Client: The target is a bacterial ribosomal-protein-alanine acetyltransferase.

Target sequence: MEQRHNNRSFKKVIEKLKNDNIKYITATHDINNIASGEVMKKIGMHYKYSYEELWQPKNILVTFRMYQLNLDDNKSRVYDVYLNKYKKHFIEKI

Starting minibinder: MPEETVEIRHGGITLILHFNTEPVTPEVRARRRAIFEELKAELRREGASPDELDLLIALLYRVLRR

This is the structural model for those sequences.
């Protein structure tokens, strides 16, 4: 099926990233953009936390989900920059 | 060791790559470019969906342009 073929393509990309000295990747998406979350899961990323960001110019409050994939030996690492930058952050049950 | 990051924005997704840093030399850049072209050709041969291919290419392209 096309889905299985595409999953194997992502694994090959991931192997190439490991060989190019990339330690980990992070990705965020607006919670309303469901398709983006599915792409992140397809490439093997794991949900870590959510946070709220205020978008200008209309002061729109947007909730983001942060996903991470560790490519080196540090499997427990979590990128914490958004936790330090945004006051409201939380864990969703997803 | 300081970490270097590359940010990619595509279709409402923000993807950040994190490196154990060394300066990006012409040699490193050339190696990465070769990897990118090989991977792009391989993904096209395997029939990756346009959306998935675009995201993965954007991810790799930003890394390789550095």
């Amino acid at each position: 099926m096309e889905q299985r073929h595409n999953n194997r393509s992502f694994k090959k990309v991931i192997e190439k990233l490991k060989n190019d000295n990339i330690k980990y990747i992070t990705a965020t998406h607006d919670i309303n953009n469901i398709a983006s979350g599915e792409v992140m899961k397809k490439i093997g990323m794991h949900y870590k936390y959510s946070y709220e960001e205020l978008w200008q110019p209309k002061n729109i409050l947007v909730t983001f989900r942060m996903y991470q994939l560790n490519l080196d030996d540090n499997k427990s690492r979590v990128y914490d920059v958004y936790l330090n930058k945004y006051k409201k952050h939380f864990i969703e049950k997803i | 060791m300081p970490e270097e990051t590359v940010e990619i924005r595509h279709g409402g997704i923000t993807l950040i790559l994190h490196f154990n840093t060394e300066p990006v030399t012409p040699e490193v850049r050339a190696r990465r470019r070769a990897i990118f072209e090989e991977l792009k050709a391989e993904l096209r041969r395997e029939g990756a969906s346009p959306d998935e291919l675009d995201l993965l290419i954007a991810l790799l392209y930003r890394v390789l342009r550095r």

Consultant: All structures and binding effects here come from computer modelling, not measurement.

Client: The first round tries I16V and L60V. Binder Ile16, in strand 2, pairs backbones with target Thr26, while Leu60, in helix 2, touches target Leu17.

Consultant: The pair is predicted to be neutral, so the start remains the current lead. Val60 loses steady contact, while Val16 keeps the pairing, probably because it uses only backbone atoms.

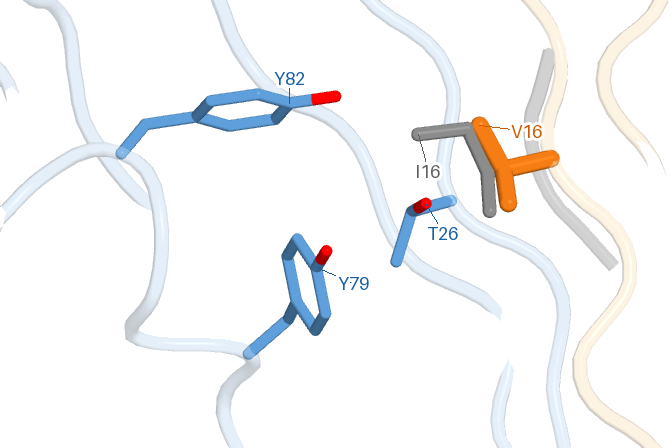
I16V near target Thr26, with the old side chain gray, the new orange and target residues blue. Here and below, any dashes link polar atoms that lie close in one sampled model; only those that persist from model to model count as bonds in the text.

Client: What about L17F, R32M, E42P and L43W? The binder's strand residue Leu17 touches target Ile22 and Ile25; the others, in helix 1, meet target Asp20, Lys12, Ser9 and Val13.

Consultant: The calculation disfavors them. The binder cannot be placed reliably; proline may disrupt the helix, but no edit is isolated.

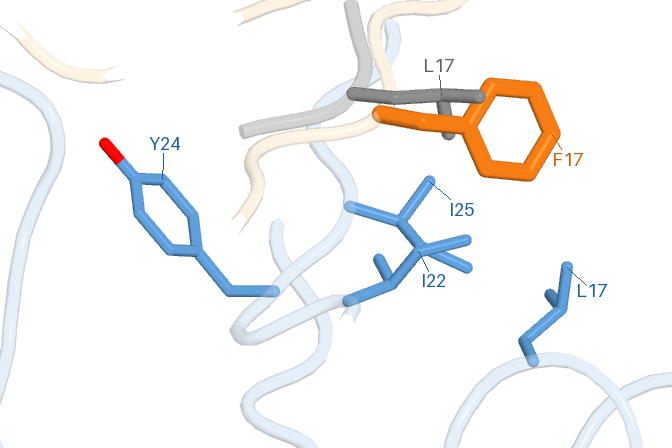
L17F near target Leu17, Ile22 and Ile25.

Client: And G11R, I13M, L17F and E46D? In order, the old residues meet target Asn33; Ser36 and Met40; Ile22 and Ile25; and Ser9 and Lys12.

Consultant: This is predicted to bind far better and becomes the current lead. Arg11 adds a backbone hydrogen bond to target Ser36, Met13 reaches target Val39, and Phe17 reaches target Leu17. Asp46 keeps the salt bridge to target Lys12. Fuller hydrophobic packing may help, though the edits share the credit.

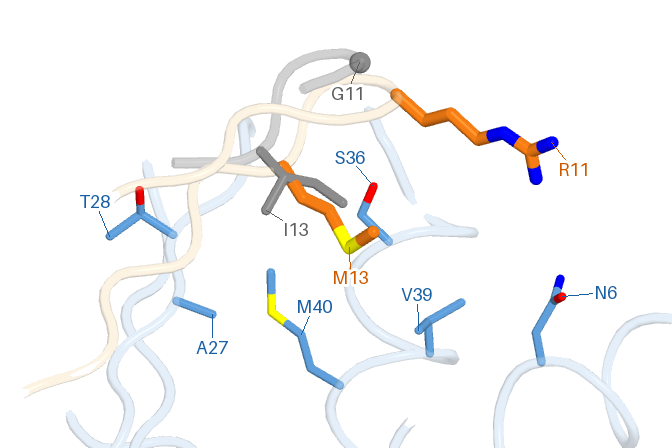
I13M and G11R near target Ser36, Val39 and Met40.

Client: What does F17H do, where phenylalanine lies against target Leu17, Ile22 and Ile25?

Consultant: It is predicted to destabilize the complex greatly. No dependable arrangement emerges, suggesting that polar histidine suits this hydrophobic patch poorly.

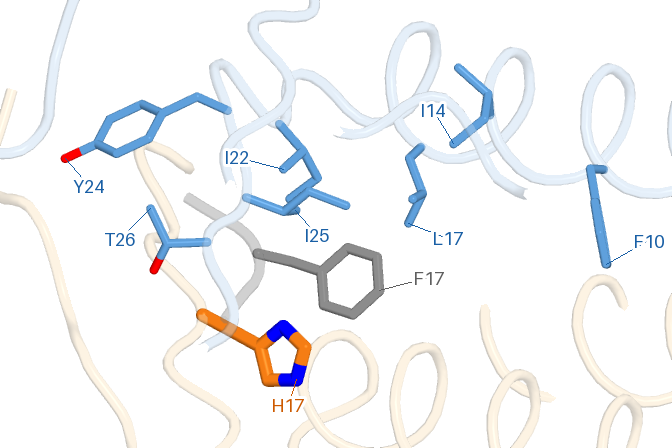
F17H near target Leu17, Ile22 and Ile25.

Client: Next come F17L, L39F, A48R and L56Y. Phe17 occupies that patch, Leu39 touches target Lys12, Val13 and Lys16, loop residue Ala48 has no steady partner, and Leu56 grazes target Ser9 and Val13.

Consultant: Predicted binding is far worse. Arg48 hydrogen-bonds to target Asn7 and Tyr56 meets target Phe10 and Ile43, but position 17 loses target Leu17 and Phe39 loses target Lys12. Thinner coverage of the patch may contribute.

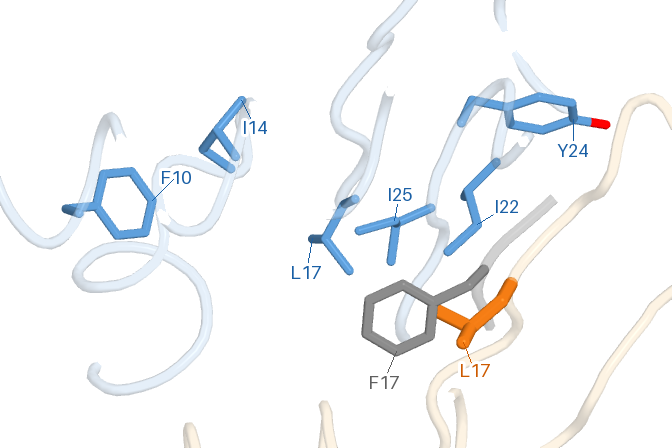
F17L near target Leu17, Ile22 and Ile25.

Client: How about R32E with L43A? Arg32 forms a salt bridge with target Asp20, and Leu43 rests against target Ser9.

Consultant: The calculation strongly disfavors the pair. The binder shifts, Glu32 pairs with target Lys16 but sits near the negative Asp20, and Ala43 hardly reaches target Ser9. Repulsion and lost packing are both plausible causes.

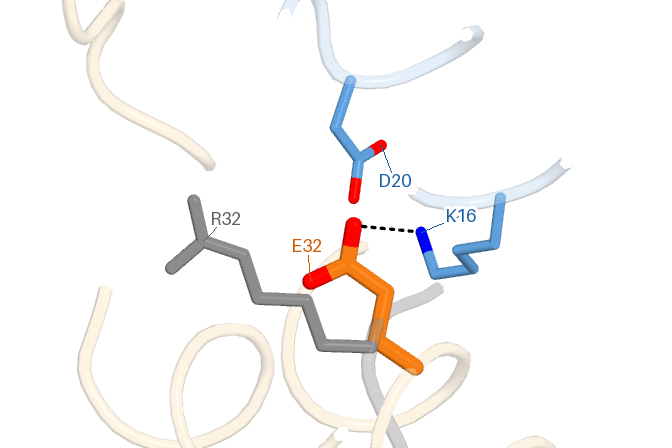
R32E near target Lys16 and Asp20, with the old binder overlaid on the new pose.

Client: And E3Q? Glu3, in strand 1, forms a salt bridge with target Lys23 and a hydrogen bond with target Tyr24.

Consultant: It is predicted to be highly deleterious. Gln3 holds neither partner despite its similar size, so the carboxylate probably helps anchor this strand.

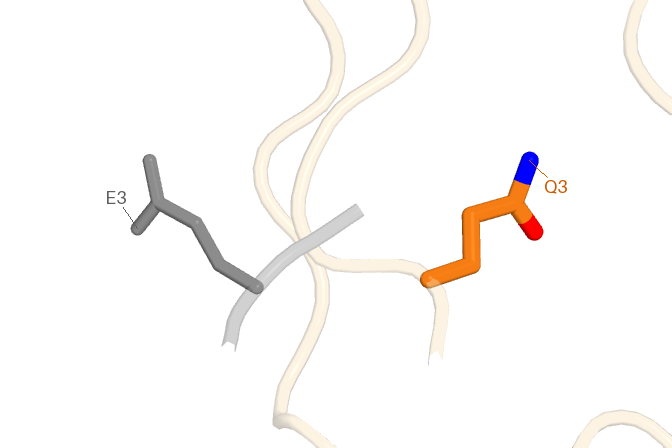
E3Q, with the old binder overlaid on the new pose.

Client: What of R11T, M13Y, I16N and N20Y? Along the loop and strand 2, the old residues meet target Asn33 and Ser36; Ser36, Val39 and Met40; Thr26; and Asn21 and Lys23.

Consultant: This variant is predicted to bind worse. Asn16 adds a hydrogen bond to target Tyr82 and Tyr20 keeps its backbone pairing. However, Thr11 loses its backbone bonds and Tyr13 trades target Val39 and Met40 for His29, which may outweigh that gain.

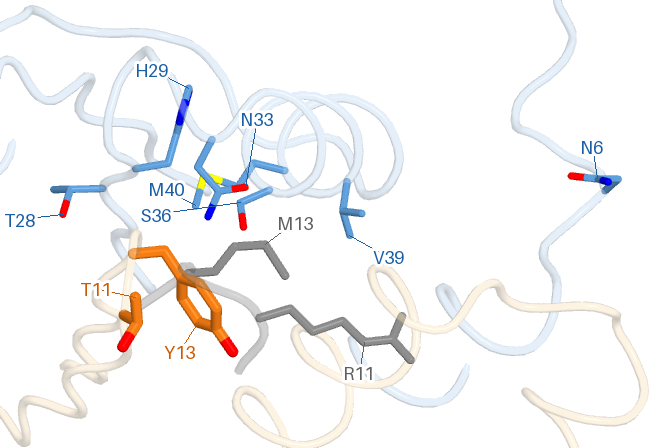
M13Y and R11T near target His29, Asn33 and Ser36.

Client: Then M13S, L15Y, R32Y and L59I? Met13 covers target Ser36, Val39 and Met40, Leu15 touches target Ala27, Arg32 pairs with target Asp20, and Leu59 brushes target Val13.

Consultant: A large destabilization is predicted. The binder moves, and although Tyr15 reaches target Met40, Ser13 only hydrogen-bonds to target Ser36 and Tyr32 cannot form the salt bridge. Lost packing and charge pairing may both matter.

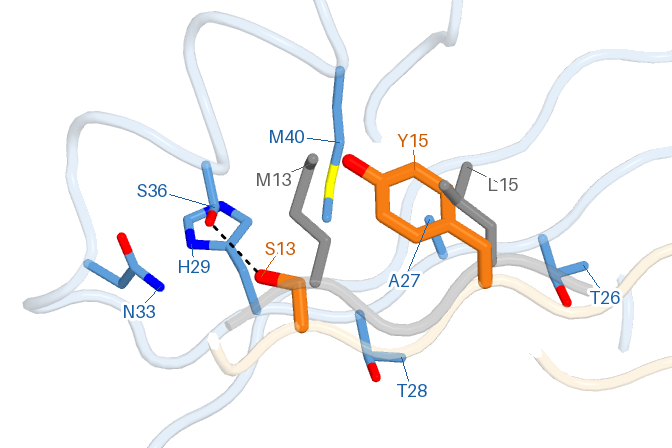
L15Y and M13S near target Ala27, Ser36 and Met40.

Client: What about E3K with E52Q? Glu3 holds target Lys23 and Tyr24, while Glu52, in helix 2, contacts target Asn6.

Consultant: Together they are strongly disfavored by the calculation. The placement is too uncertain to read contacts, but Lys3 could repel target Lys23.

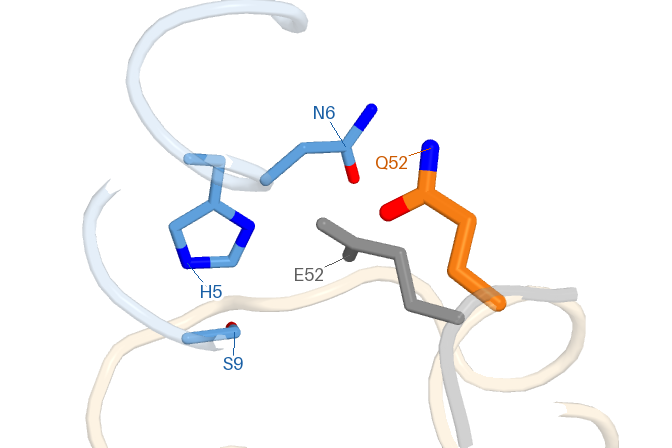
E52Q near target Asn6, with the variant overlaid on the earlier pose.

Client: And L43V alone, where leucine touches target Ser9?

Consultant: It is predicted to bind far worse. Val43 still touches that serine, so its contacts do not explain the result. Valine's shorter reach or lower helix preference might.

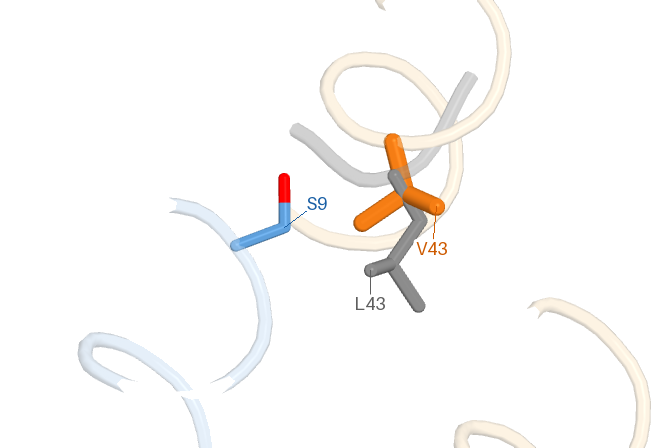
L43V near target Ser9, with the old binder overlaid on the new pose.

Client: How do E3Q and F19N fare? Glu3 holds target Lys23 and Tyr24, and Phe19, in strand 2, lies against target Leu17 and Ile22.

Consultant: The predicted effect is strongly deleterious, with no trustworthy binding geometry. E3Q is already disfavored alone, so the cost of putting polar asparagine by the hydrophobic patch is unclear.

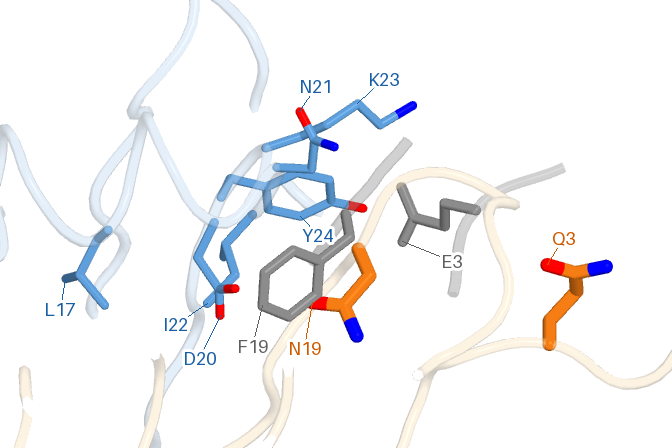
F19N and E3Q near target Leu17, Ile22, Lys23 and Tyr24.

Client: What about E38W in helix 1, where glutamate pairs with target Lys16?

Consultant: The calculation disfavors it heavily. Trp38 meets target Val13 instead, the binder shifts, and Phe17 and Phe19 both lose target Leu17. The bulky ring may push the binder out of position.

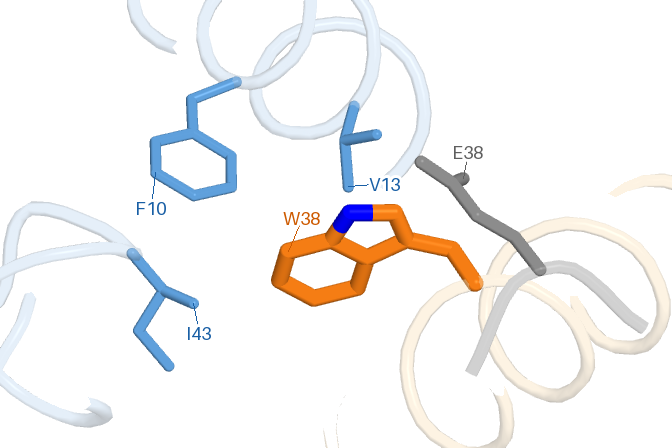
E38W near target Phe10 and Val13, with the old binder overlaid on the new pose.

Client: And L59I by itself? Leu59, in helix 2, only skims target Val13.

Consultant: It is predicted to stabilize the complex greatly and joins the current lead. Ile59 also just skims that valine, so direct contact does not explain the gain. Elsewhere, Glu52 pairs with target Lys42 and Leu56 settles against target Ser9, so the helix may sit better. The earlier disfavored group containing L59I evidently masks its value.

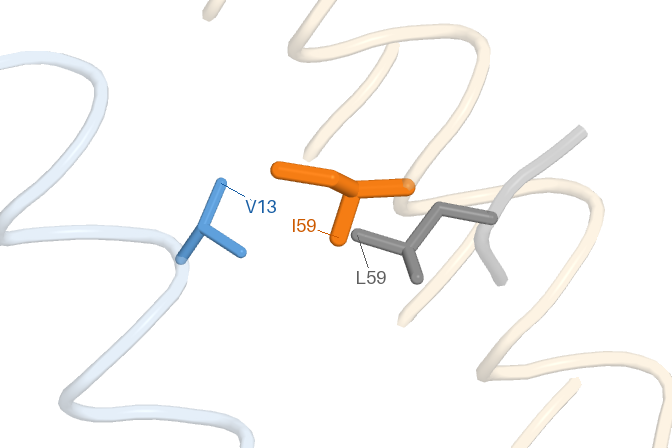
L59I near target Val13.

Client: Next are N20P and E52D. Asn20 pairs backbones with target Asn21 and touches target Lys23; Glu52 meets target Phe10 and Lys42.

Consultant: The pair is predicted to be beneficial and is carried forward. Pro20 gives up the backbone bond but still touches both partners, while Asp52 keeps its contacts and adds a hydrogen bond to target Asn6. That bond or proline's rigidity could be responsible.

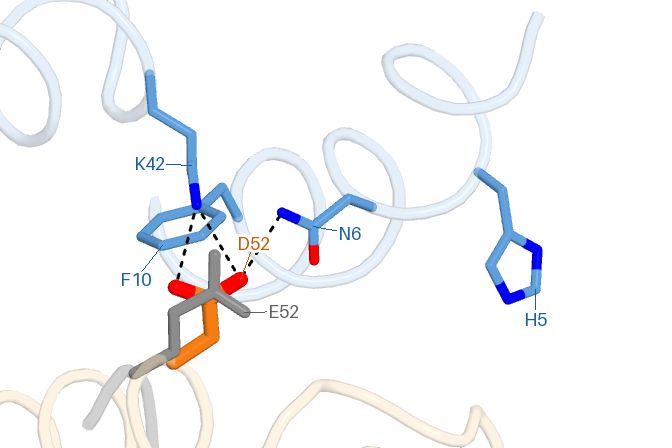
E52D near target Asn6, Phe10 and Lys42.

Client: What of R9E, F17L, V28I and D46E? Binder Arg9 and Val28 lack steady partners, Phe17 covers the hydrophobic patch, and Asp46 contacts target His5 and Lys12.

Consultant: Predicted binding is worse. Glu9 and Ile28 stay unengaged, and Glu46 gains target Arg8 and Ser9, but leucine at 17 retains only target Ile25. Reduced packing there is again a possible cause.

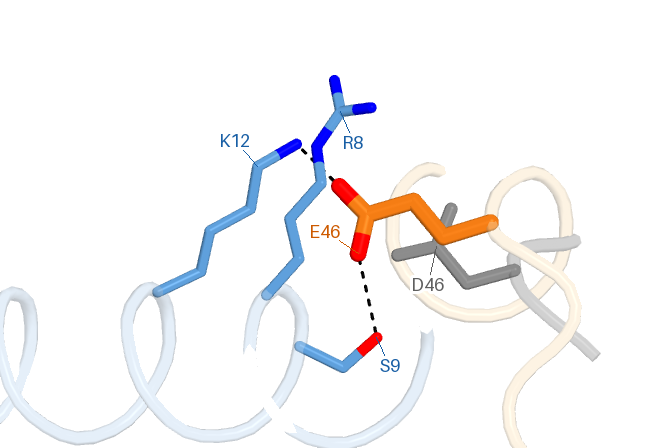
D46E near target Arg8, Ser9 and Lys12.

Client: And I8V, F19K, S49P and A58K? Of these, only Phe19 has a steady partner, target Ile22.

Consultant: The set is disfavored by the calculation. Lys19 still touches that isoleucine, Pro49 meets target Asn6, and the other two remain free. A charge beside the hydrophobic patch may be costly, though it is not isolated here.

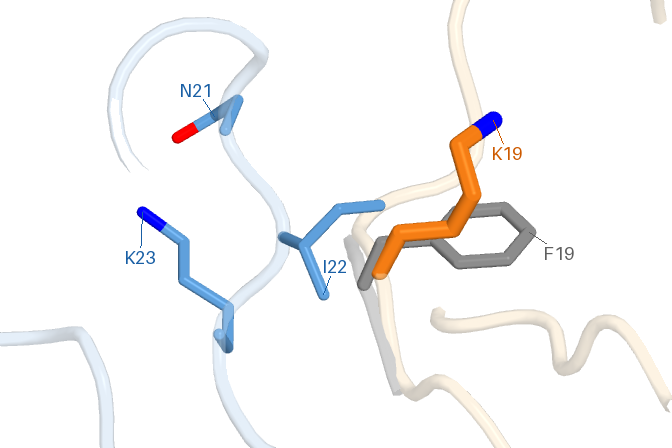
F19K near target Asn21, Ile22 and Lys23.

Client: How about H18M, R32K, L39R and R66P? His18, in strand 2, hydrogen-bonds to target Tyr24 and Thr26 and touches target Ile25 and Tyr79. Both arginines pair with target Asp20, and Leu39 meets target Lys16.

Consultant: They are predicted to be highly deleterious. Met18 keeps only a backbone bond to target Lys23 and contact with target Tyr24, while the other three disengage. The lost hydrogen bonds and salt bridges probably add up.

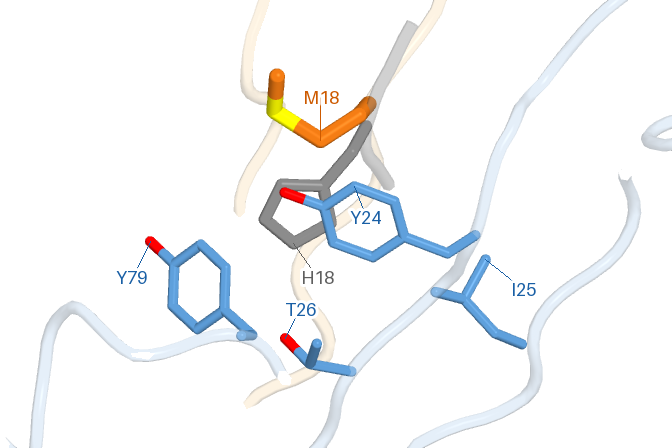
H18M near target Tyr24, Thr26 and Tyr79.

Client: What does L55M do? Leu55, in helix 2, rests against target Phe10.

Consultant: It is predicted to destabilize the complex. Met55 scarcely reaches the ring, and Asp52 loses target Phe10 and Lys42. Branched leucine may fit more snugly than flexible methionine.

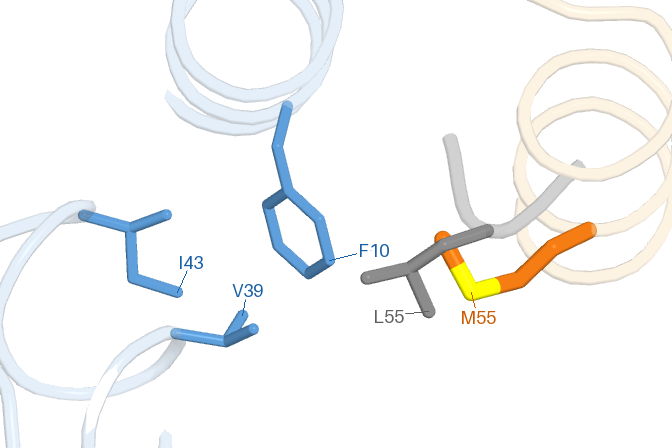
L55M near target Phe10, Val39 and Ile43.

Client: Which design is best overall?

Consultant: The one carrying G11R, I13M, L17F, N20P, E46D, E52D and L59I. It is predicted to bind far better than the start, with a confidently modelled interface.

Its sequence: MPEETVEIRHRGMTLIFHFPTEPVTPEVRARRRAIFEELKAELRRDGASPDDLDLLIAILYRVLRR

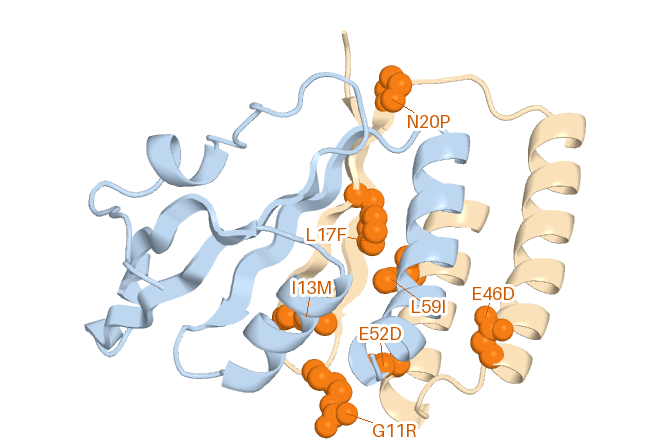
The final complex, with the target pale blue, the binder pale orange and changed side chains as orange spheres.

Client: So what does this target want from a binder?

Consultant: The predictions favor a strand that pairs backbones with target Lys23, Tyr24, Thr26 and Thr28 through binder positions 14, 16 and 18, with His18 adding side-chain hydrogen bonds. Hydrophobic residues lie alongside: Met13 against target Val39 and Met40, Leu15 against target Ala27, and Phe17 and Phe19 at the patch around target Ile22.

In the binder's helices, they favor Leu43, Leu55 and Ile59, facing target Ser9, Phe10 and Val13. Around that core, they favor Glu3 by target Tyr24, Arg32 and Arg66 by target Asp20, and Asp46 and Asp52 by target Lys12 and Lys42.

Single edits give the clearest evidence: the calculation favors isoleucine at 59 and disfavors glutamine at 3, histidine at 17, tryptophan at 38, valine at 43 and methionine at 55, so even conservative swaps matter. Less certainly, grouped edits argue against proline within helix 1, polar residues at 19, and like charges facing target Asp20 or Lys23.